# Fitting a nanobody to a Brevibacillus WYL domain-containing protein

The target is a WYL domain-containing protein from Brevibacillus, and the sequence used here may be just one domain of it.

Target sequence: MKRQLQRAIQQHQYIRIIYLGSDGRTTQRTLRPIEISDDRLKAYCLTRKAPRVFVIDNILAVQSVANRHAV

The binder is a 120-residue nanobody (VHH), which starts as: EVQLVESGGGLVQPGGSLTLSCAASGFISNLLFRAWYRQAPGKKRELVAGVLSDGGTKYMDSVKGRFTISRDNAKNSVYLQMNSLRAEDTAVYYCAAIRTSPSGSFEFYWGQGTLVTVSS

Modelled complex:
């Protein structure tokens, strides 16, 4: 999990995740991942249009999104 | 299309054990996440246990050490071994699976549910 997230940060990729909330429910989020520190992912949440911090152990699935701008 | 079929629910005494099974069929390549959820009457459906695509497992805190999720890829099946059952484990248990669409969105698939009742 961590290495997949680190790769997405380095390659400037957006990701989709399934995230386990504290209420036991799961949600889908689309993120611009920024940084990993201690078992947490700092990201801009495109769904909420806000910065958020995610517990990596609660990320249940990750998919890279092909969203690079053409240069 | 993915079809999920649960089995193994039933009535058991507190402290007892049950094994739930979930068989997947249909277009089952690229399933990223296999899981068990449960829903007690009047409550929201919650994740119980999951196995990630990398083989990692996740458990809700109240079942850690009592429940074990496992996967058999040859049978396209996941199992939930439930030990030391308690009355609060009474719920309908649902098998779930996640696949990506070509657009990269997640698609959830659910089984019909199997009832587990823990009562003396």
């Amino acid at each position: 999990m961590k290495r997949q997230l680190q790769r997405a940060i380095q390659q400037h990729q957006y990701i989709r995740i399934i995230y386990l909330g504290s209420d036991g429910r799961t949600t889908q989020r689309t993120l611009r991942p920024i940084e990993i520190s201690d078992d947490r992912l700092k990201a801009y949440c495109l769904t909420r249009k806000a910065p958020r911090v995610f517990v990596i152990d609660n990320i249940l699935a990750v998919q890279s999104v092909a969203n690079r701008h053409a240069v | 299309e993915v079809q999920l079929v649960e089995s193994g629910g039933g009535l058991v005494q507190p402290g007892g054990s049950l094994t739930l099974s979930c068989a997947a069929s249909g277009f089952i390549s690229n399933l990223l996440f296999r899981a068990w959820y449960r829903q007690a009457p009047g409550k929201k459906r919650e994740l119980v246990a999951g196995v990630l695509s990398d083989g990692g497992t996740k458990y809700m805190d109240s079942v850690k050490g009592r429940f074990t999720i496992s996967r058999d890829n040859a049978k396209n099946s996941v199992y939930l071994q439930m030990n030391s059952l308690r009355a609060e484990d009474t719920a309908v248990y649902y098998c779930a699976a996640i696949r990506t669409s070509p657009s990269g969105s997640f698609e959830f698939y659910w089984g019909q549910g199997t009832l587990v009742t823990v009562s003396s």

The site lies mostly on the target's strands, taking in R16 to I18, L20, G24 to T26, Q28 and L60 to S64, along with the helical residues I56 to N58. The nanobody meets it with its three CDR loops and part of its framework. Numbering is sequential along each chain and follows no antibody scheme.

All structures and outcomes here are computed predictions about the interface, not measurements. Each mutant is made from, and compared with, the current lead, meaning the best design so far. Replacements are always in the binder.

## The CDR loops along the target's D57 to Q63 stretch

Binder T100, in CDR3, rests against target Q63. Is T100G an improvement or a regression over the starting design?

Prediction: An improvement, and this mutant becomes the current lead. Glycine only grazes Q63, while binder L32 gains contact with target A61 and Q63, and binder G104 forms a backbone hydrogen bond to Q63. Removing the side chain may let the neighbouring loops settle closer.

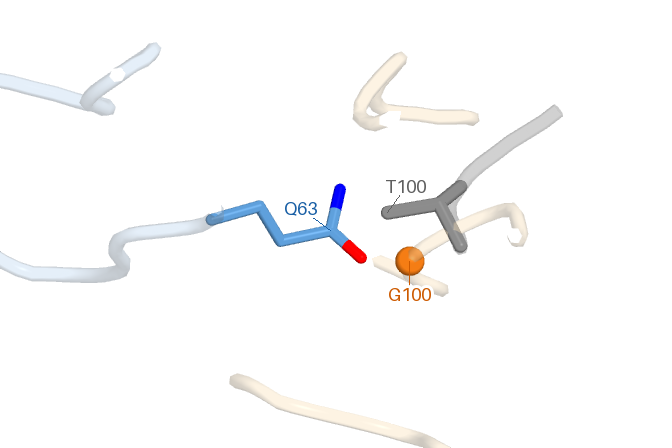
T100G beside target Q63, with the old side chain in gray, the new residue in orange and the target in blue. Dashes in these pictures mark polar contacts in a single prediction; the text goes by what most predictions agree on, which may be fewer bonds.

Binder F33 and L52 both touch target L60, and binder R34 has no stable partner. Binder F106 covers target R16, I17, I18, Q28 and A61 to Q63. Should F33L/R34M/L52K/F106L bind worse than the current lead?

Prediction: No, it should bind better, and all four replacements carry forward. L33 and K52 still touch L60, and the lysine adds hydrogen bonds to the backbone of target D57 and I59. L106 keeps R16 to I18 and Q28, while M34 stays unengaged. Binder K58 gains a salt bridge with target D57, and binder N30 a hydrogen bond to Q63, although other Q63 contacts go. The new polar bonds plausibly help, but no single replacement can take the credit.

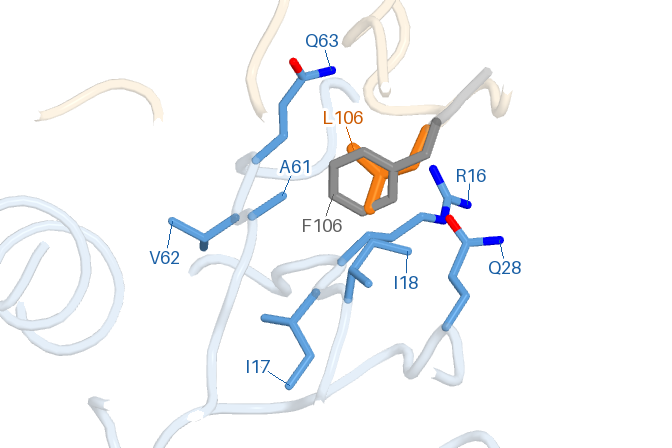
F106L among target R16 to I18, Q28 and A61 to Q63.

Besides those K52 bonds, binder K58 engages target L20, D57, N58 and L60. Binder G100 skims target Q63, and the backbone of G104 bonds to target R16. What is the binding verdict on K52H/K58Q/G100D/G104T?

Prediction: Strongly unfavorable, with much weaker binding. The binder cannot be placed reliably, so there are no new contacts to read. Losing both lysines beside the acidic D57 is one possible cause, and crowding at the former glycines is another.

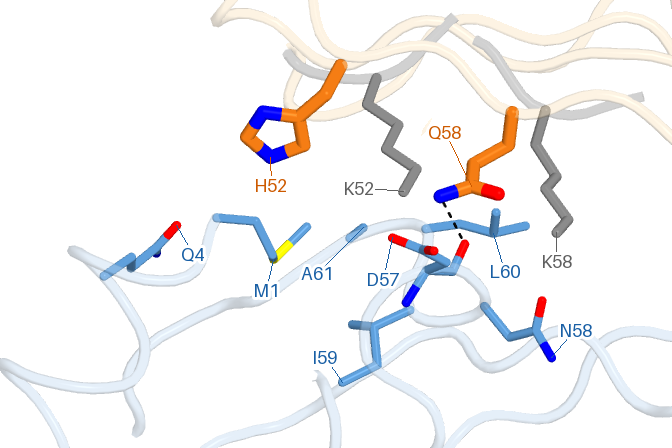
K58Q and K52H near target D57 to A61.

## The CDR3 tip and the patch around target I18

Binder P102 only brushes target A66. Is P102S a step forward or back for binding?

Prediction: Neither; it performs on par, and the current lead stays. Serine finds no lasting partner, which suggests that this position contributes little.

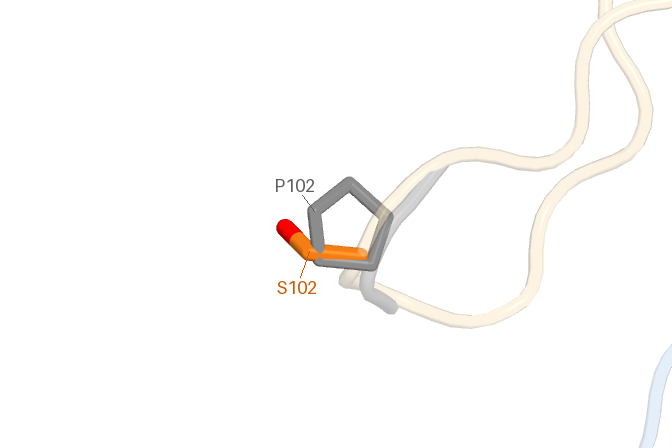
P102S, with no target residue close enough to draw.

Binder S105 lightly touches target R16 and Q63. Should we expect S105N to weaken binding?

Prediction: No, binding should be about the same, and serine stays. Asparagine forms a hydrogen bond to R16, but that may merely replace bonds both partners already make with water.

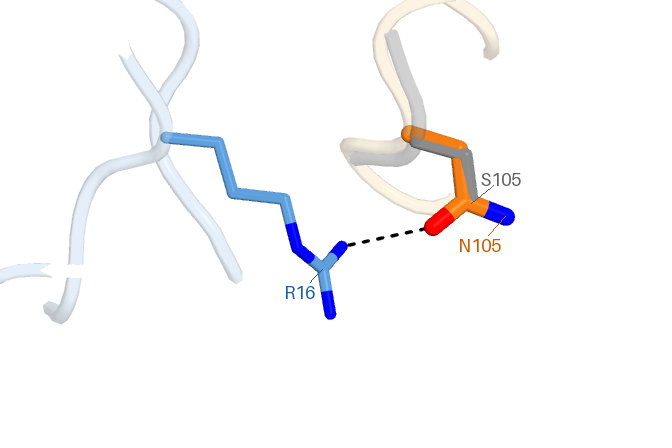
S105N beside target R16.

Binder L106 sits against target R16, I17, I18 and Q28. What is the verdict on L106W?

Prediction: Unfavorable, with weaker binding. Tryptophan keeps those contacts and reaches target A61 to Q63, but binder N30 loses its bond to Q63 and binder L32 leaves A61. The large ring seems to gain its extra surface at the expense of CDR1.

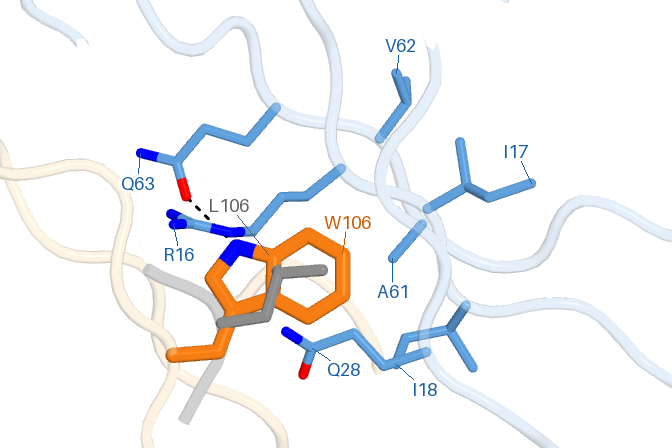
L106W among target R16 to I18, Q28 and A61 to Q63.

## Target L60 and the rim around R16 and Q63

Binder L33, in CDR1, makes a hydrophobic contact with target L60. Is L33Y an improvement or a regression?

Prediction: A large regression. Tyrosine still meets L60, and binder I98 reaches target A61, but the backbone hydrogen bond between framework L47 and target G24 disappears. The starting design holds that bond with phenylalanine here, so tyrosine's added hydroxyl may be what shifts the nanobody.

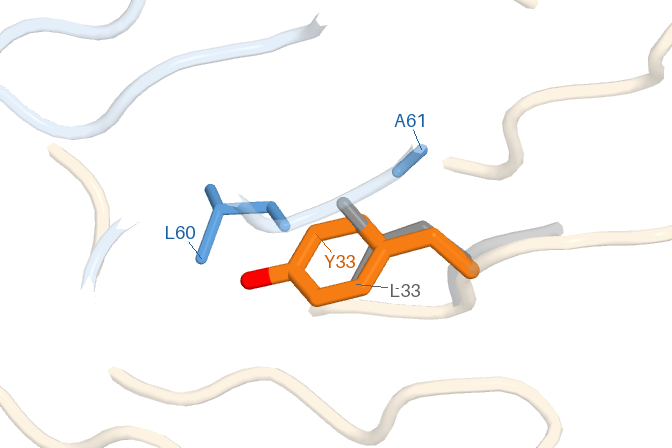
L33Y beside target L60 and A61.

In CDR3, P102 has only its glancing contact with target A66. Should P102Q bind worse than the current lead?

Prediction: No, about the same, so proline remains. Glutamine just skims target Q63 and A66. As with serine, the side chain appears too peripheral to matter.

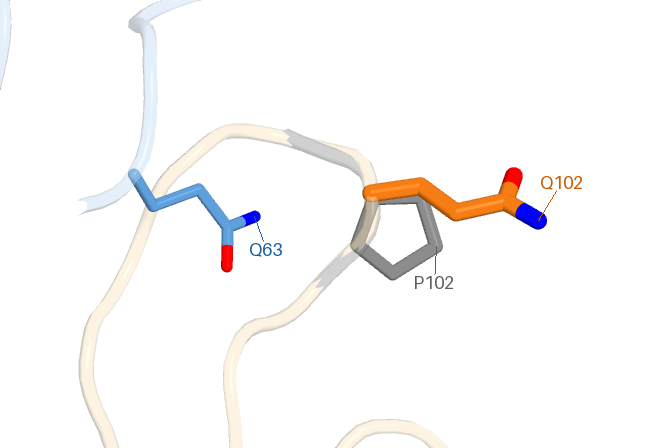
P102Q near target Q63.

Binder S101 makes a backbone hydrogen bond to target Q63. How does S101R fare?

Prediction: No real change in binding, and it is not kept. Arginine preserves the bond, and binder I98 picks up target A61. A contact made through the backbone probably depends little on the side chain.

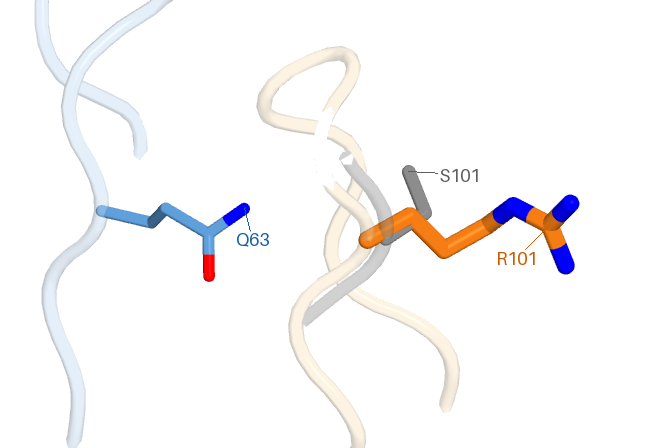
S101R beside target Q63.

Binder S103 and G104 make backbone hydrogen bonds to target A66 and R16, respectively. Binder S105 grazes target R16 and Q63, and L106 fills the patch around target I18. Is S103T/G104S/S105T/L106M a gain or a loss?

Prediction: Neither; it matches the current lead, which stays. Both threonines make only faint contact, and the A66 bond goes, as does binder N30's bond to Q63. S104 keeps the R16 bond, while M106 holds the patch, reaches Q63 and adds a backbone bond to target Q28. Gains and losses may cancel, with flexible methionine standing in for leucine.

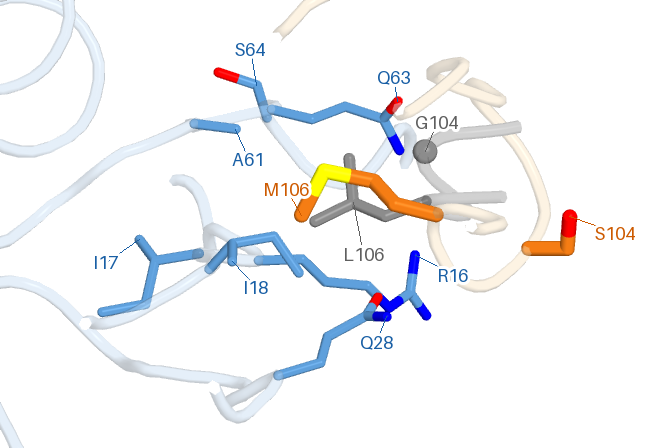
L106M and G104S near target R16 to I18, Q28 and Q63.

## CDR1, CDR2 and the framework contacts

Binder L32 touches target A61, and binder D54 grazes target M1. The CDR2 lysines, K52 and K58, hold target D57 to L60. Should L32Y/K52E/D54E/K58R bind worse than the current lead?

Prediction: Yes, far worse. No dependable bound arrangement emerges, so contacts cannot explain the result. Glutamate at 52 cannot donate lysine's hydrogen bonds and might repel D57, but the other replacements could also contribute.

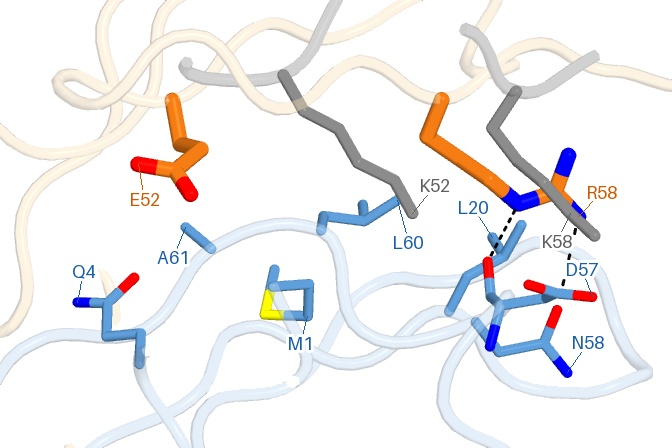
K58R and K52E near target L20, D57, N58 and L60.

Binder L33 leans on target L60, and L106 on target R16 to I18 and Q28. Binder D54 and P102 just reach target M1 and A66, respectively. What is the verdict on L33H/D54P/P102E/L106I?

Prediction: Very unfavorable, with much weaker binding. H33 adds a hydrogen bond to the L60 backbone, I106 trades Q28 for target Q63, and P54 and E102 make little or no contact. Binder K52 gains a salt bridge with target D57. However, framework Y37 and L47 lose their hydrogen bonds to target T26 and G24, and framework K44 leaves target R25. As with L33Y, a loosened framework may be responsible.

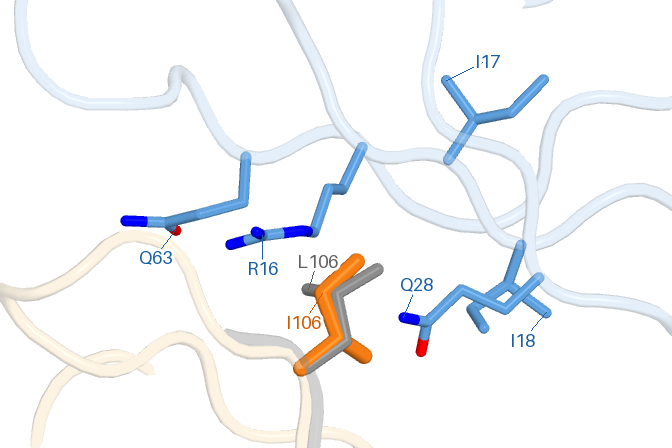
L106I among target R16 to I18, Q28 and Q63.

Binder L32 lies against target A61. Is L32Y on its own an improvement or a regression?

Prediction: A regression. Tyrosine lies on target V62 and Q63 instead, and binder N30 loses its Q63 bond. Binder L106 gains A61 and Q63 and exchanges its packing against target Q28 for a backbone bond. The larger ring probably disturbs its neighbours.

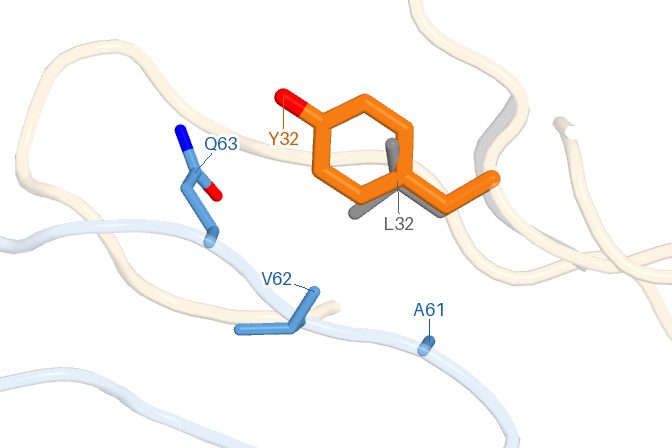
L32Y beside target A61, V62 and Q63.

## The base of CDR3 over target I18

Binder I98 presses against target I18. Should I98V bind worse than the current lead?

Prediction: No, it should bind better, and this mutant becomes the current lead. Valine keeps the I18 contact with one carbon fewer. Binder L106 gains a backbone hydrogen bond to target Q28, while binder L32 leaves target A61. The smaller side chain may let CDR3 sit more snugly.

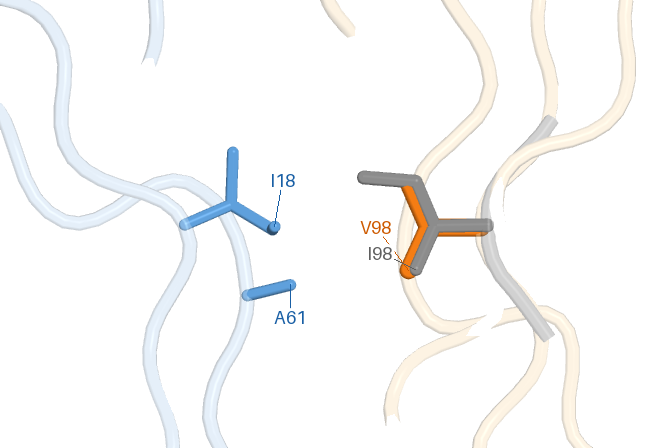
I98V beside target I18 and A61.

Binder F108 also rests on target I18. What is the binding verdict on F108G?

Prediction: Indifferent, with no real change, so phenylalanine stays. Glycine makes no lasting contact, and binder L32 gains one with target Q63. The ring seems dispensable, perhaps because binder V98 and L106 already cover I18.

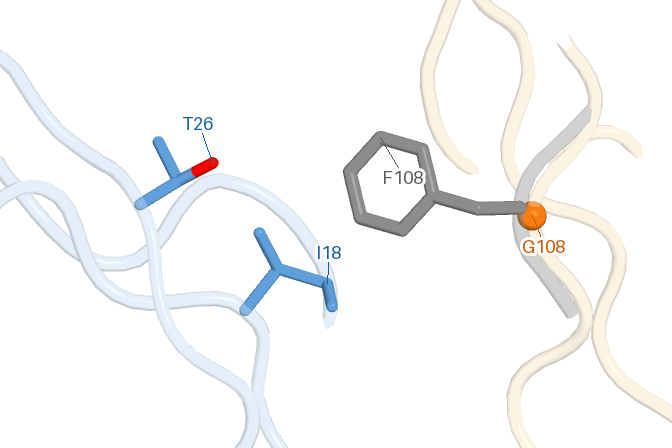
F108G near target I18 and T26.

## The polar contacts at target D57 and Q63

Binder N30 hydrogen-bonds to target Q63, which G100 grazes, and F108 touches target I18. Binder K58 lies across target L20 and L60 while bonding to D57 and N58. Is N30L/K58V/G100A/F108I a step forward or back?

Prediction: A step back. L30 and I108 have no stable partners, and V58 retains only L60. A100 and binder L106 now press on Q63, and binder L32 regains target A61. This extra packing apparently fails to repay the lost salt bridge and hydrogen bonds, though no replacement is tested alone.

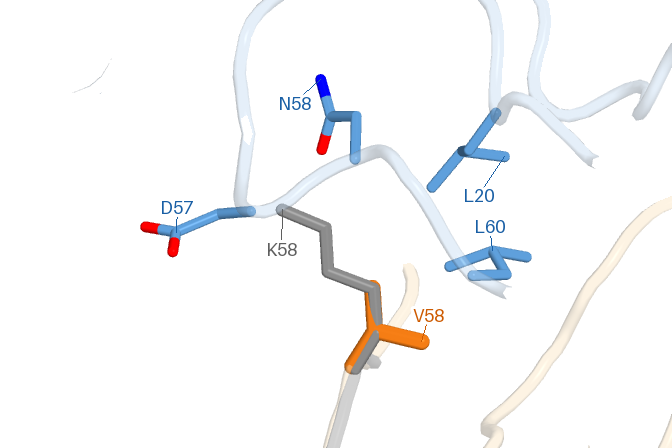
K58V among target L20, D57, N58 and L60.

Binder K52 bonds to the backbone of target D57 and I59 and touches L60. In CDR3, G100 and S105 make only slight contacts, and P102 now has no regular partner. Should K52V/G100S/P102N/S105Q weaken binding?

Prediction: Yes, it should bind worse. V52 keeps L60 but loses both backbone bonds. Binder K58 also loses its D57 salt bridge, and framework L47 leaves L60. S100 bonds to target Q63 as binder N30 lets go, while N102 and Q105 make little or no contact. Disruption around CDR2 is a plausible cause, although position 100 may share it.

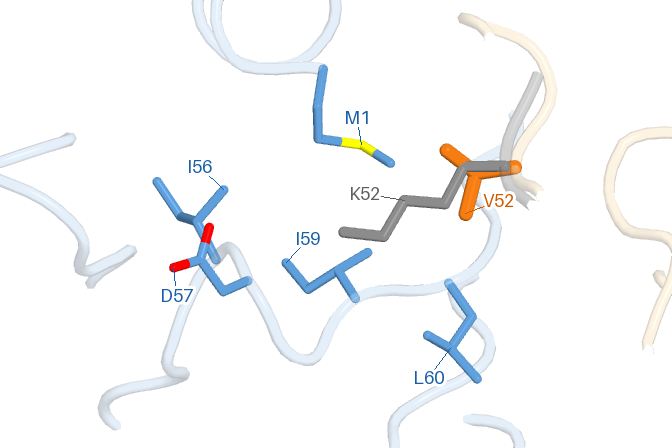
K52V near target I56, D57, I59 and L60.

Binder S101 still holds target Q63 through a backbone hydrogen bond. What is the verdict on S101T?

Prediction: Indifferent, and the current lead stands. Threonine keeps the bond, and binder L32 gains contact with Q63. As with arginine, the backbone seems to do the work.

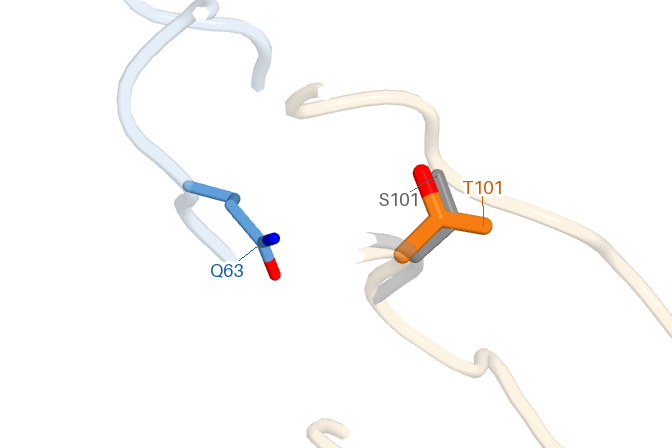
S101T beside target Q63.

## The whole interface

The best design carries F33L/R34M/L52K/I98V/T100G/F106L. It is predicted to bind far better than the start, and its interface is modelled with confidence.

Final sequence: EVQLVESGGGLVQPGGSLTLSCAASGFISNLLLMAWYRQAPGKKRELVAGVKSDGGTKYMDSVKGRFTISRDNAKNSVYLQMNSLRAEDTAVYYCAAVRGSPSGSLEFYWGQGTLVTVSS

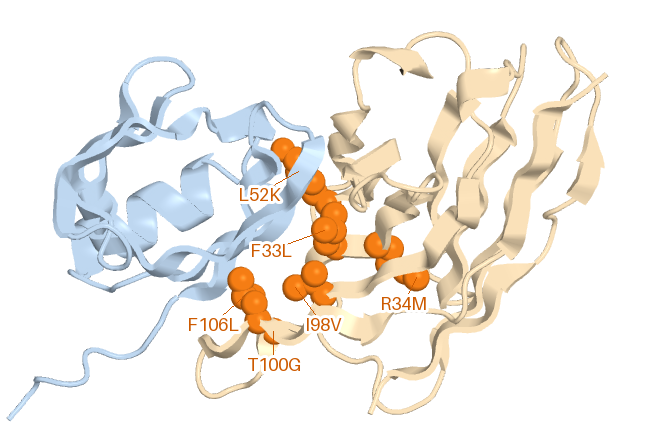
The final complex, with the target in pale blue, the binder in pale orange and the side chains that differ from the start as orange spheres.

The predictions favor modest aliphatic side chains on this target's hydrophobic spots: binder L33 on target L60, and binder V98 and L106 around target I18. Methionine also appears acceptable at 106, and glycine is preferred to threonine at 100.

Around that core, the favored designs have lysines at binder 52 and 58, long enough to lie across target L60 and bond with D57 to I59. Every mutant that removes either is predicted to bind worse, though always alongside other replacements. The best design also keeps hydrogen bonds from binder N30, Y37 and L47 to target Q63, T26 and G24, respectively. Binder positions 101, 102, 105 and 108 tolerate the single replacements tried, without benefit.

The predictions argue against tyrosine at binder 32 or 33 and tryptophan at 106. More generally, they disfavor bulk that wins local contacts while unsettling CDR1 or the framework.